User: The target is a phage repressor from Enterobacterales, possibly just one domain of it.

Target sequence: METGKRIRQLRKAKNMTILELATSVGSDVGNISRLERGVQGFTEQLLVKISAALGVKVADLFTEEELGIDPVDKTVNTEVKSYVVAVLDAKASAGNGVAVFNEVDETISSIIYENDKAMEIFGHRPAESMRVITVVGDSMSGTIETGDNIFVDISKDYFDGDGIYVFKFKGSLMVKRLQFTADGLLVRSDNPKYADWLIREENEKYLKVLGRVIYTHSVTRYV

Starting minibinder: SLSDSEPTGLSQILRRVEPDAWFATLSFELAGREERALFLTRLEPSGRLRAADIRSSLPDGLSPALTRRLRRAVRRMTRAYVDVEARRRR

Predicted structure:
């Protein structure tokens, strides 16, 4: 693997021993030696740490050949539309939840779907109305598991019928099932370990709906 | 062989690592199985996108032919992101 050879070259150029590099990245000499010799692959995290220790960008660890110098890329169909959805860091969204959900600077990654797949999932919803957050906690287990990505229609920033919503209540960001009742808005956790509770009229001032969940994608649903 | 099968059902998670570089996790189906491949993508000052494969879920790794096909898909989908980002900044 040419990446390992380049790491060795850059390390030696800085007069750094394998031990010094291994220590800097929280690894050991044997592991770094195997990586440099190309007999072991890299994780994302290790590449970032190695690049930082060597004082280079991650991309500088790859040769021009490894970066895929394909001949003319004219066979790529530039007319194929893609659906680009922003993934947000919900923990960094404390404060005005509507502004955070609309602000691109809170984006930590993006998910891109080709148009046919996007139409199946989103229908005619514009990509600009979609946000993704990763679920933490287990209150919606059975429906949404920890680590699932949930796709939120932020144009539904109000109660738009019974369903699953992302909202803030008294400053806390929540993902719960909301249901209209005669006594108020019922907040339900699909995990039966958690009690239902009610948002009565006098407490509606503390509720800020951020969007409605329309789709989930599990990275662990094969369990 | 799996290297001759056409990858379908493409989606990509793109995570920025530098102002002009991303890790791209491409998800796809190959011969009825769900697979994933990790790439590094880089936007050159010229505007050209490049991609290097890092690893995959395939037991024997990516063949050169499959790598080229997936790299084209990674570049195409990353271009879409870059175009959306450029439009948004205006």
């Amino acid at each position: 693997m040419e990446t390992g050879k380049r790491i060795r070259q850059l390390r030696k150029a800085k007069n750094m021993t394998i031990l010094e590099l291994a220590t800097s990245v929280g690894s050991d000499v044997g592991n770094i030696s195997r990586l440099e010799r190309g007999v072991q692959g890299f994780t994302e995290q290790l590449l970032v740490k190695i690049s930082a220790a060597l004082g280079v960008k991650v991309a500088d660890l790859f040769t021009e050949e490894e970066l895929g110098i394909d001949p003319v890329d004219k066979t790529v169909n530039t007319e194929v539309k893609s659906y680009v959805v922003a993934v947000l860091d919900a923990k960094a969204s404390a404060g005005n939840g509507v502004a955070v959900f609309n602000e691109v600077d809170e984006t930590i990654s993006s998910i891109i779907y080709e148009n046919d797949k996007a139409m199946e999932i989103f229908g005619h919803r514009p990509a600009e109305s979609m946000r993704v957050i990763t679920v933490v906690g287990d209150s919606m287990s059975g429906t949404i598991e920890t680590g699932d990505n949930i796709f939120v229609d932020i144009s539904k920033d109000y109660f738009d019928g019974d369903g699953i919503y992302v909202f803030k209540f008294k400053g806390s960001l929540m993902v719960k099932r909301l249901q209209f009742t005669a006594d108020g808005l019922l907040v339900r956790s699909d995990n039966p370990k958690y009690a239902d509770w009610l948002i009565r009229e006098e407490n509606e001032k503390y509720l800020k709906v951020l969007g409605r969940v329309i789709y989930t994608h599990s990275v662990t649903r094969y369990v | 062989s799996l290297s001759d099968s056409e990858p379908t059902g493409l989606s990509q998670i793109l995570r920025r690592v530098e102002p002009d570089a991303w890790f791209a996790t491409l998800s796809f189906e190959l011969a009825g199985r769900e697979e994933r491949a990790l790439f590094l993508t880089r936007l050159e000052p010229s505007g050209r996108l490049r991609a290097a494969d890092i690893r995959s879920s395939l037991p024997d790794g990516l063949s050169p032919a499959l790598t080229r096909r997936l790299r084209r898909a990674v570049r195409r989908m990353t271009r879409a992101y870059v175009d959306v980002e450029a439009r948004r900044r205006r």

Reply: All structures and effects here come from a prediction model's scoring of the interface, and none is confirmed by experiment.

User: The first round makes three swaps in the binder: Leu40Phe, Arg42Asn and Ala51Met. Leu40 rests against the target's Val58, Ala59 and Phe62, Arg42 touches Ala59, and Ala51 shares a backbone hydrogen bond with Leu67. What happens?

Reply: The variant ranks better and becomes the best design so far. Phe40 keeps leucine's partners and adds the target's Leu67, while Asn42 and Met51 make only glancing contact. Fuller coverage of this hydrophobic patch may help, but the round cannot separate the three swaps.

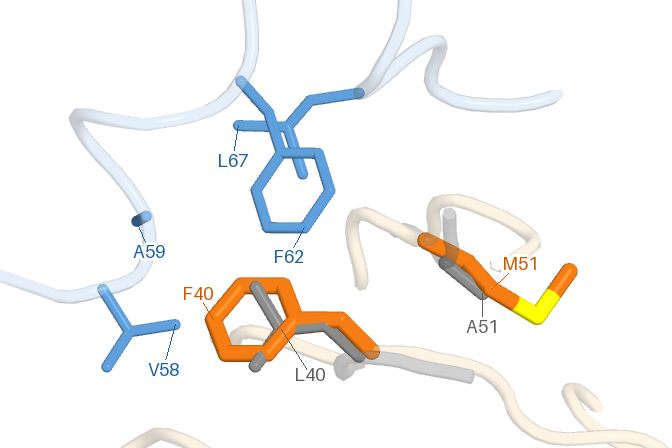
Leu40Phe and Ala51Met near Val58, Ala59, Phe62 and Leu67, with old side chains gray, new ones orange and target residues blue. Here and below, any dashes link polar atoms that lie close in one sampled model; some don't hold up in repeat predictions, and the text doesn't count them.

User: What about Phe40Val, at that strand position touching four target residues?

Reply: It ranks far worse. Of the four, valine retains only Phe62, probably because it is too short to span the patch.

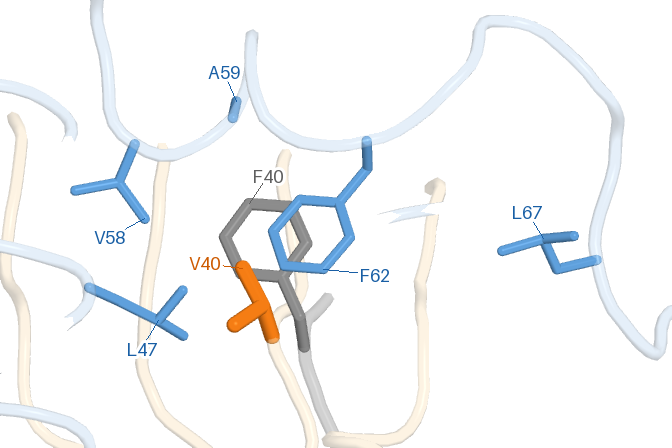
Phe40Val beside the target's Leu47, Val58, Ala59, Phe62 and Leu67.

User: Binder Glu44, on the same strand, has no lasting contact with the target. How does Glu44Ile fare?

Reply: It is far inferior by the score, and the model can no longer place the binder reliably. The contacts don't explain why.

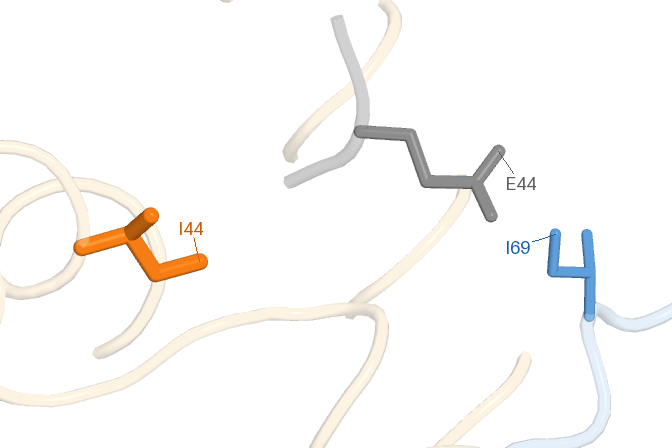
Glu44Ile, overlaid on the earlier pose, near the target's Ile69.

User: On the next strand, Ala52 sits against the target's Phe62 and Glu66. And Ala52Asn?

Reply: That ranks far worse. Asn52 finds no stable partner, the binder shifts, and its Arg50 loses a salt bridge to the target's Glu64. A larger, polar side chain probably fits poorly against the phenylalanine ring.

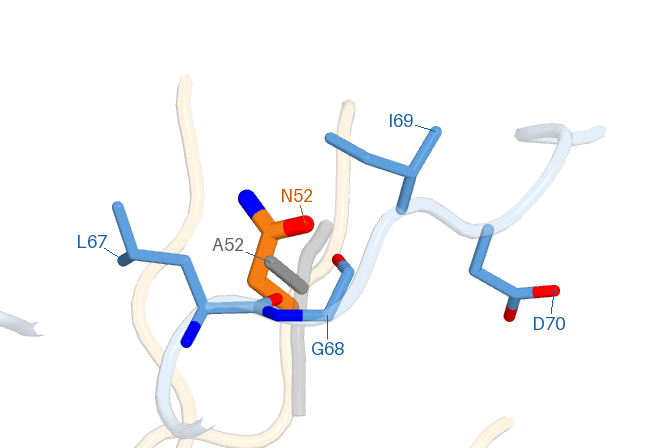
Ala52Asn, with the old binder overlaid on the new pose, near the target's Leu67, Gly68, Ile69 and Asp70.

User: Met77, in the binder's helix, touches the target's Ile112 and Glu114. What does Met77Arg do?

Reply: The result is inferior by the score. Arginine keeps both contacts and adds a salt bridge to Glu114, though the binder's Val84 loses touch with the target's Val84. The ion pair may not repay the cost of putting a charge beside hydrophobic Ile112.

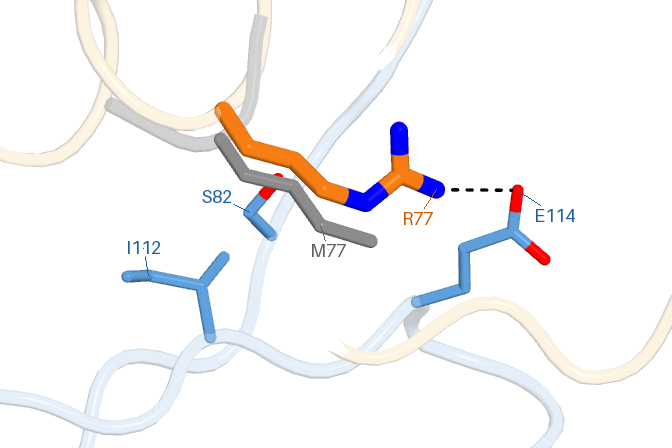
Met77Arg with the target's Ser82, Ile112 and Glu114.

User: In the best design so far, those two valines still meet. What if the binder takes Val84His?

Reply: The ranking is essentially unchanged, so valine stays. Histidine touches the same target valine, suggesting that this spot has some tolerance for size and polarity.

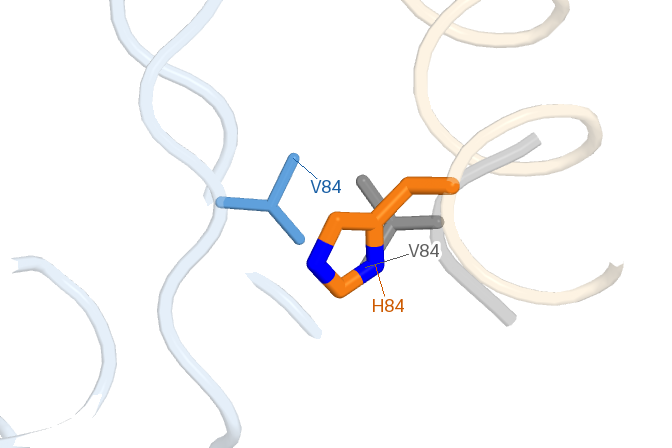
The binder's Val84His beside the target's Val84.

User: Next is Asp53Phe, at a strand position that makes no consistent target contact.

Reply: This one is superior by the score and is carried forward. Phe53 has no consistent contact either, so the effect looks indirect, and its cause is unclear. On the binder's first strand, Ile13 and Arg15 now touch the target's Ile108, and Leu14 gains a backbone hydrogen bond to Ser109. Meanwhile, Arg15 loses a salt bridge to the target's Glu44, and Arg16 a backbone bond to Ile108.

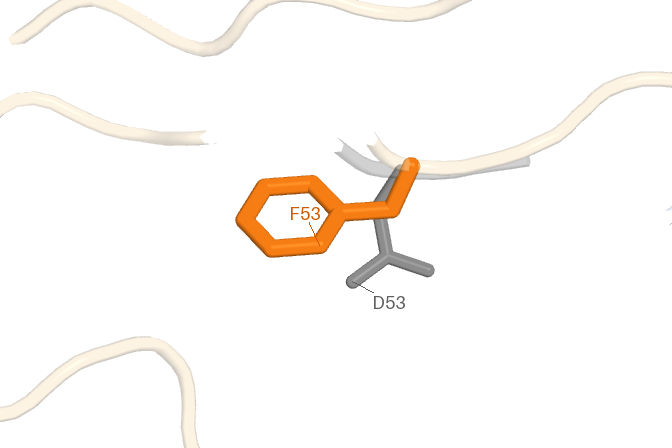
Asp53Phe, with no target residue close enough to draw.

User: Phe40 still covers the target's Val58, Ala59, Phe62 and Leu67. How does Phe40Leu, restoring the starting residue, compare?

Reply: It ranks worse. Leucine misses Leu67, and the new first-strand contacts with Ile108 and Ser109 disappear. This isolates one of the opening swaps: phenylalanine itself helps. With valine faring worse still, hydrophobic reach is the likely reason.

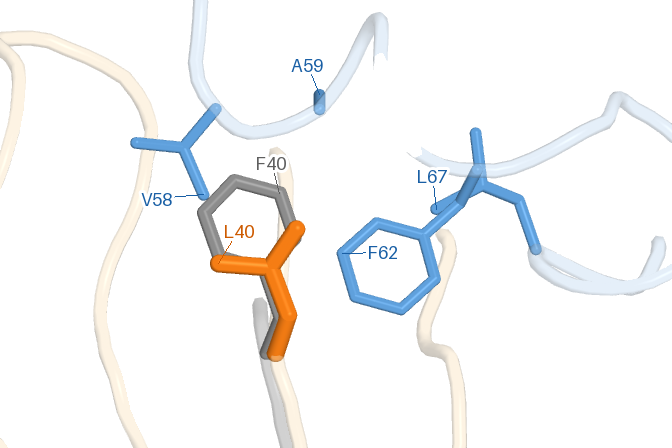
Phe40Leu against the target's Val58, Ala59, Phe62 and Leu67.

User: Binder Ile54 lies against the target's Leu47 and Phe62. What comes of Ile54Trp?

Reply: By the score, it is inferior. Tryptophan keeps both partners and reaches the target's Phe42, yet the same first-strand contacts are lost. The bulky ring may disturb how the binder sits.

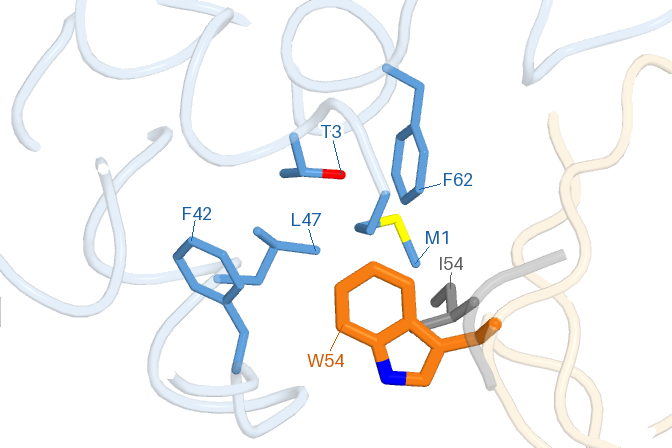
Ile54Trp among the target's Met1, Thr3, Phe42, Leu47 and Phe62.

User: And Leu49Lys? That strand leucine has no regular partner on the target.

Reply: The design ranks far worse. Lysine finds no partner either, and those first-strand contacts go again. Leu49 may support the binder's own fold, where a charge would be unwelcome, though the contacts can't establish that.

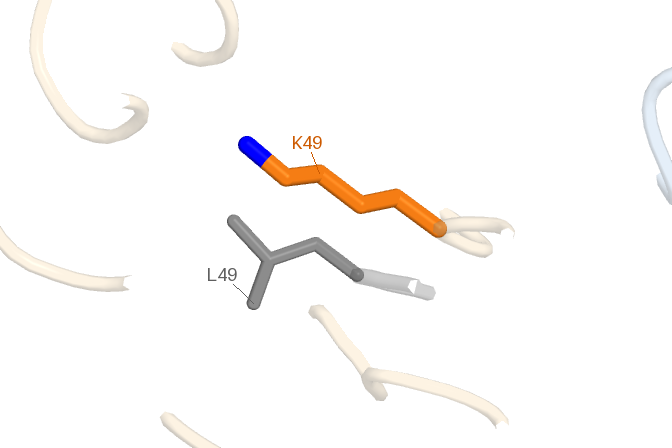
Leu49Lys, with no target residue within drawing range.

User: Now Arg15Pro, Glu18Phe and Trp22Val come together. Arg15 touches the target's Thr107 and Ile108, Glu18 touches Lys57 and hydrogen-bonds to the Val58 backbone, and Trp22 grazes Ser109.

Reply: The combination is far inferior by the score, with no dependable placement of the binder. Proline could disrupt strand pairing, phenylalanine cannot make glutamate's hydrogen bond, and valine removes much of tryptophan's bulk. No single swap can be blamed.

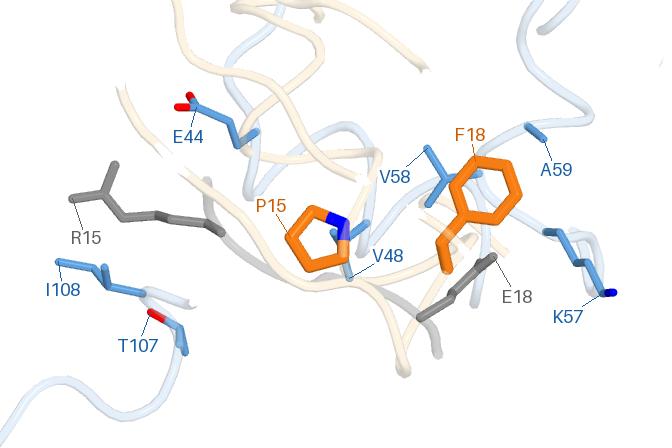
Arg15Pro and Glu18Phe, overlaid on the earlier pose, near the target's Lys57, Val58, Thr107 and Ile108.

User: Binder Arg55 only brushes the target's Phe42 and Thr43. How does Arg55Val do?

Reply: It ranks worse. Valine just skims Phe42, and the first-strand contacts with Ile108 and Ser109 drop out. That loss accompanies many unrelated swaps, so it says little about the cause here.

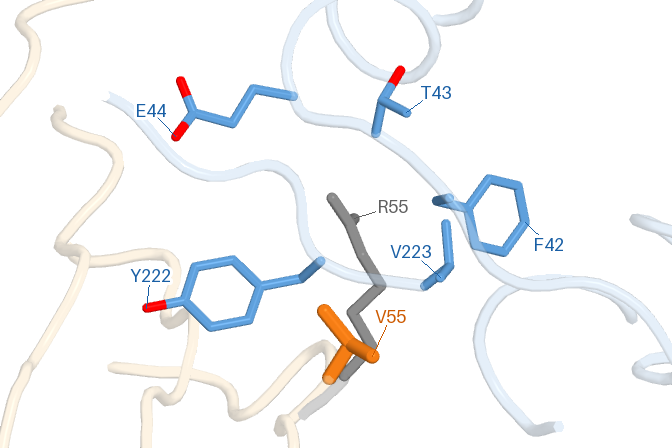
Arg55Val near the target's Phe42, Thr43, Glu44, Tyr222 and Val223.

User: What about Glu18Asn alone, at the binder residue that meets the target's Lys57 and the Val58 backbone?

Reply: The swap is inferior by the score. Asparagine makes only faint contact with both, and the hydrogen bond is gone. Glutamate's extra length probably matters, and its negative charge may suit the neighboring lysine.

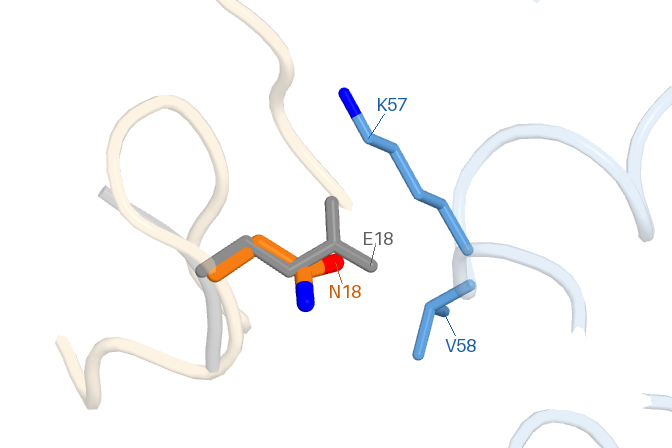
Glu18Asn beside the target's Lys57 and Val58.

User: In the binder's helix, Ala80 lightly touches the target's Ser82 and Val84. What does Ala80Pro give?

Reply: A design that ranks worse. Proline contacts the target's Val80 instead, and the first strand again loses its Ile108 and Ser109 contacts. Lacking a backbone amide hydrogen, proline may distort the helix.

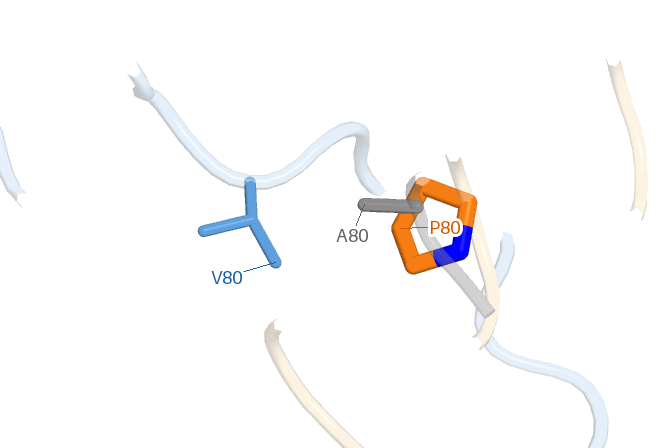
Ala80Pro, with the old binder overlaid on the new pose, near the target's Val80.

User: Binder Arg50 forms a salt bridge with the target's Glu64 and leans on Leu67. And Arg50Ser?

Reply: That also ranks worse. Serine touches Leu67 and Ile69, but the salt bridge is gone, as are the same first-strand contacts. A long, positive side chain seems better suited to this acidic stretch of the target.

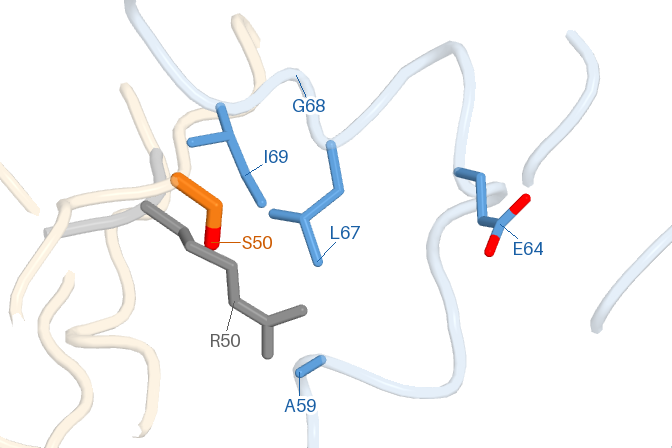
Arg50Ser with the target's Ala59, Glu64, Leu67, Gly68 and Ile69.

User: This round combines Ile13Met, Arg55Gln and Arg71Leu. Ile13 contacts the target's Ile108 and Ile111, Arg55 brushes Phe42 and Thr43, and Arg71 grazes Glu66 and Gly68.

Reply: Together they are inferior by the score. Met13 keeps only Ile111, Gln55 hydrogen-bonds to the Phe42 backbone, and Leu71 meets Leu67 and Ile69. The binder shifts, losing backbone bonds from its Leu10 to Glu114 and its Leu14 to Ser109. Weaker strand pairing may outweigh the gains, but the swaps' separate effects are unknown.

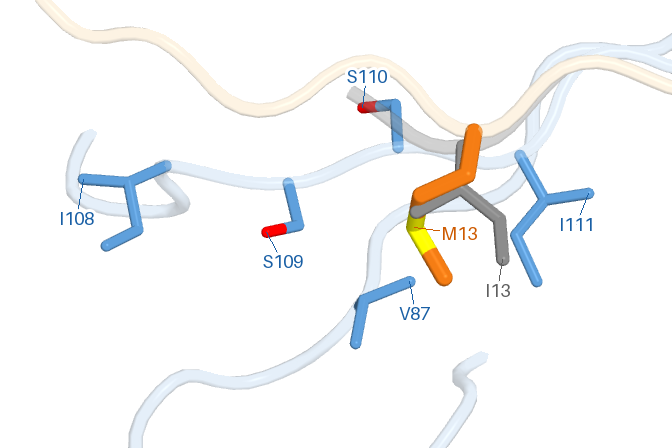
Ile13Met near the target's Val87, Ile108, Ser109, Ser110 and Ile111.

User: Gln12, on the binder's first strand, pairs through its backbone with the target's Ile112. How does Gln12Leu turn out?

Reply: It ranks better and takes over as the best design so far. Leucine keeps the backbone bond and also nestles against Ile112, while the binder's Arg16 gains a hydrogen bond to Ser109. The likely benefit is hydrophobic contact added to intact strand pairing.

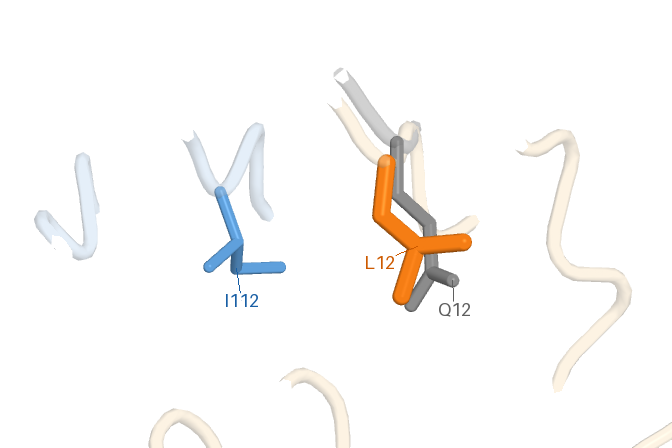
Gln12Leu against the target's Ile112.

User: Binder Ser56, on a strand, has no persistent target contact. What about Ser56Tyr?

Reply: It ranks about level and is not kept. Tyrosine finds no persistent contact either. The binder's Arg15 regains its salt bridge with the target's Glu44, without evident benefit.

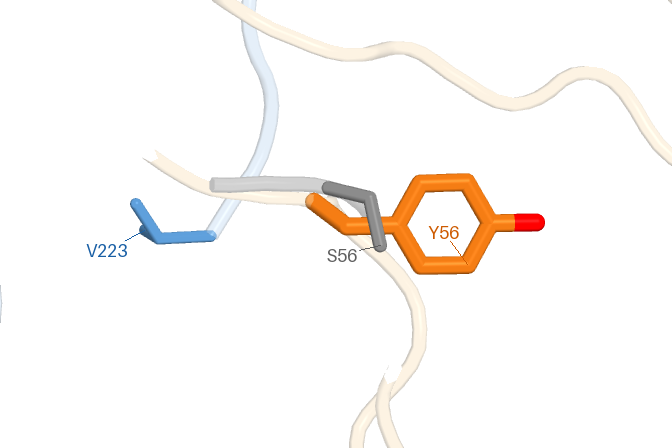
Ser56Tyr near the target's Val223.

User: Which design is best overall?

Reply: The one carrying Gln12Leu, Leu40Phe, Arg42Asn, Ala51Met and Asp53Phe. It ranks far better than the start, and the model is confident of its interface.

Final sequence: SLSDSEPTGLSLILRRVEPDAWFATLSFELAGREERALFFTNLEPSGRLRMAFIRSSLPDGLSPALTRRLRRAVRRMTRAYVDVEARRRR

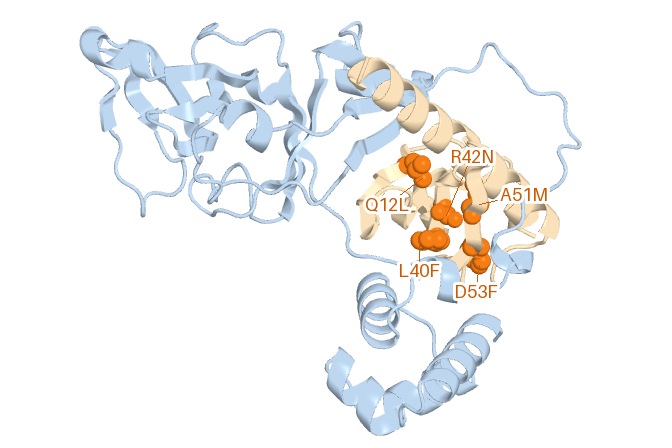
The final complex, with the target pale blue, the binder pale orange and side chains that differ from the start as orange spheres.

User: So what does this target want from a binder?

Reply: The predictions favor two main contact areas. In one, binder residues 10 to 16 run alongside the target's Ile108 to Glu114, forming backbone hydrogen bonds. Hydrophobic side chains suit Ile112 there: leucine is preferred to glutamine at binder position 12, and methionine to arginine at 77.

The other is the target's hydrophobic surface around Leu47, Val58, Ala59, Phe62 and Leu67, covered by the binder's Phe23, Phe40, Ala52 and Ile54. It favors a large aromatic at 40, a small nonpolar residue at 52 and a medium hydrophobic one at 54. At its rim, binder Glu18 reaches the Val58 backbone and Arg50 pairs with Glu64, and both positions seem to need long, charged side chains.

The predictions also favor keeping the binder's Glu44, Leu49, Phe53 and Arg55, for reasons the contacts leave unclear. They argue against shrinking position 40, asparagine at 52, tryptophan at 54 and proline at 80 in the helix, and against assuming that an extra contact or salt bridge makes a better design.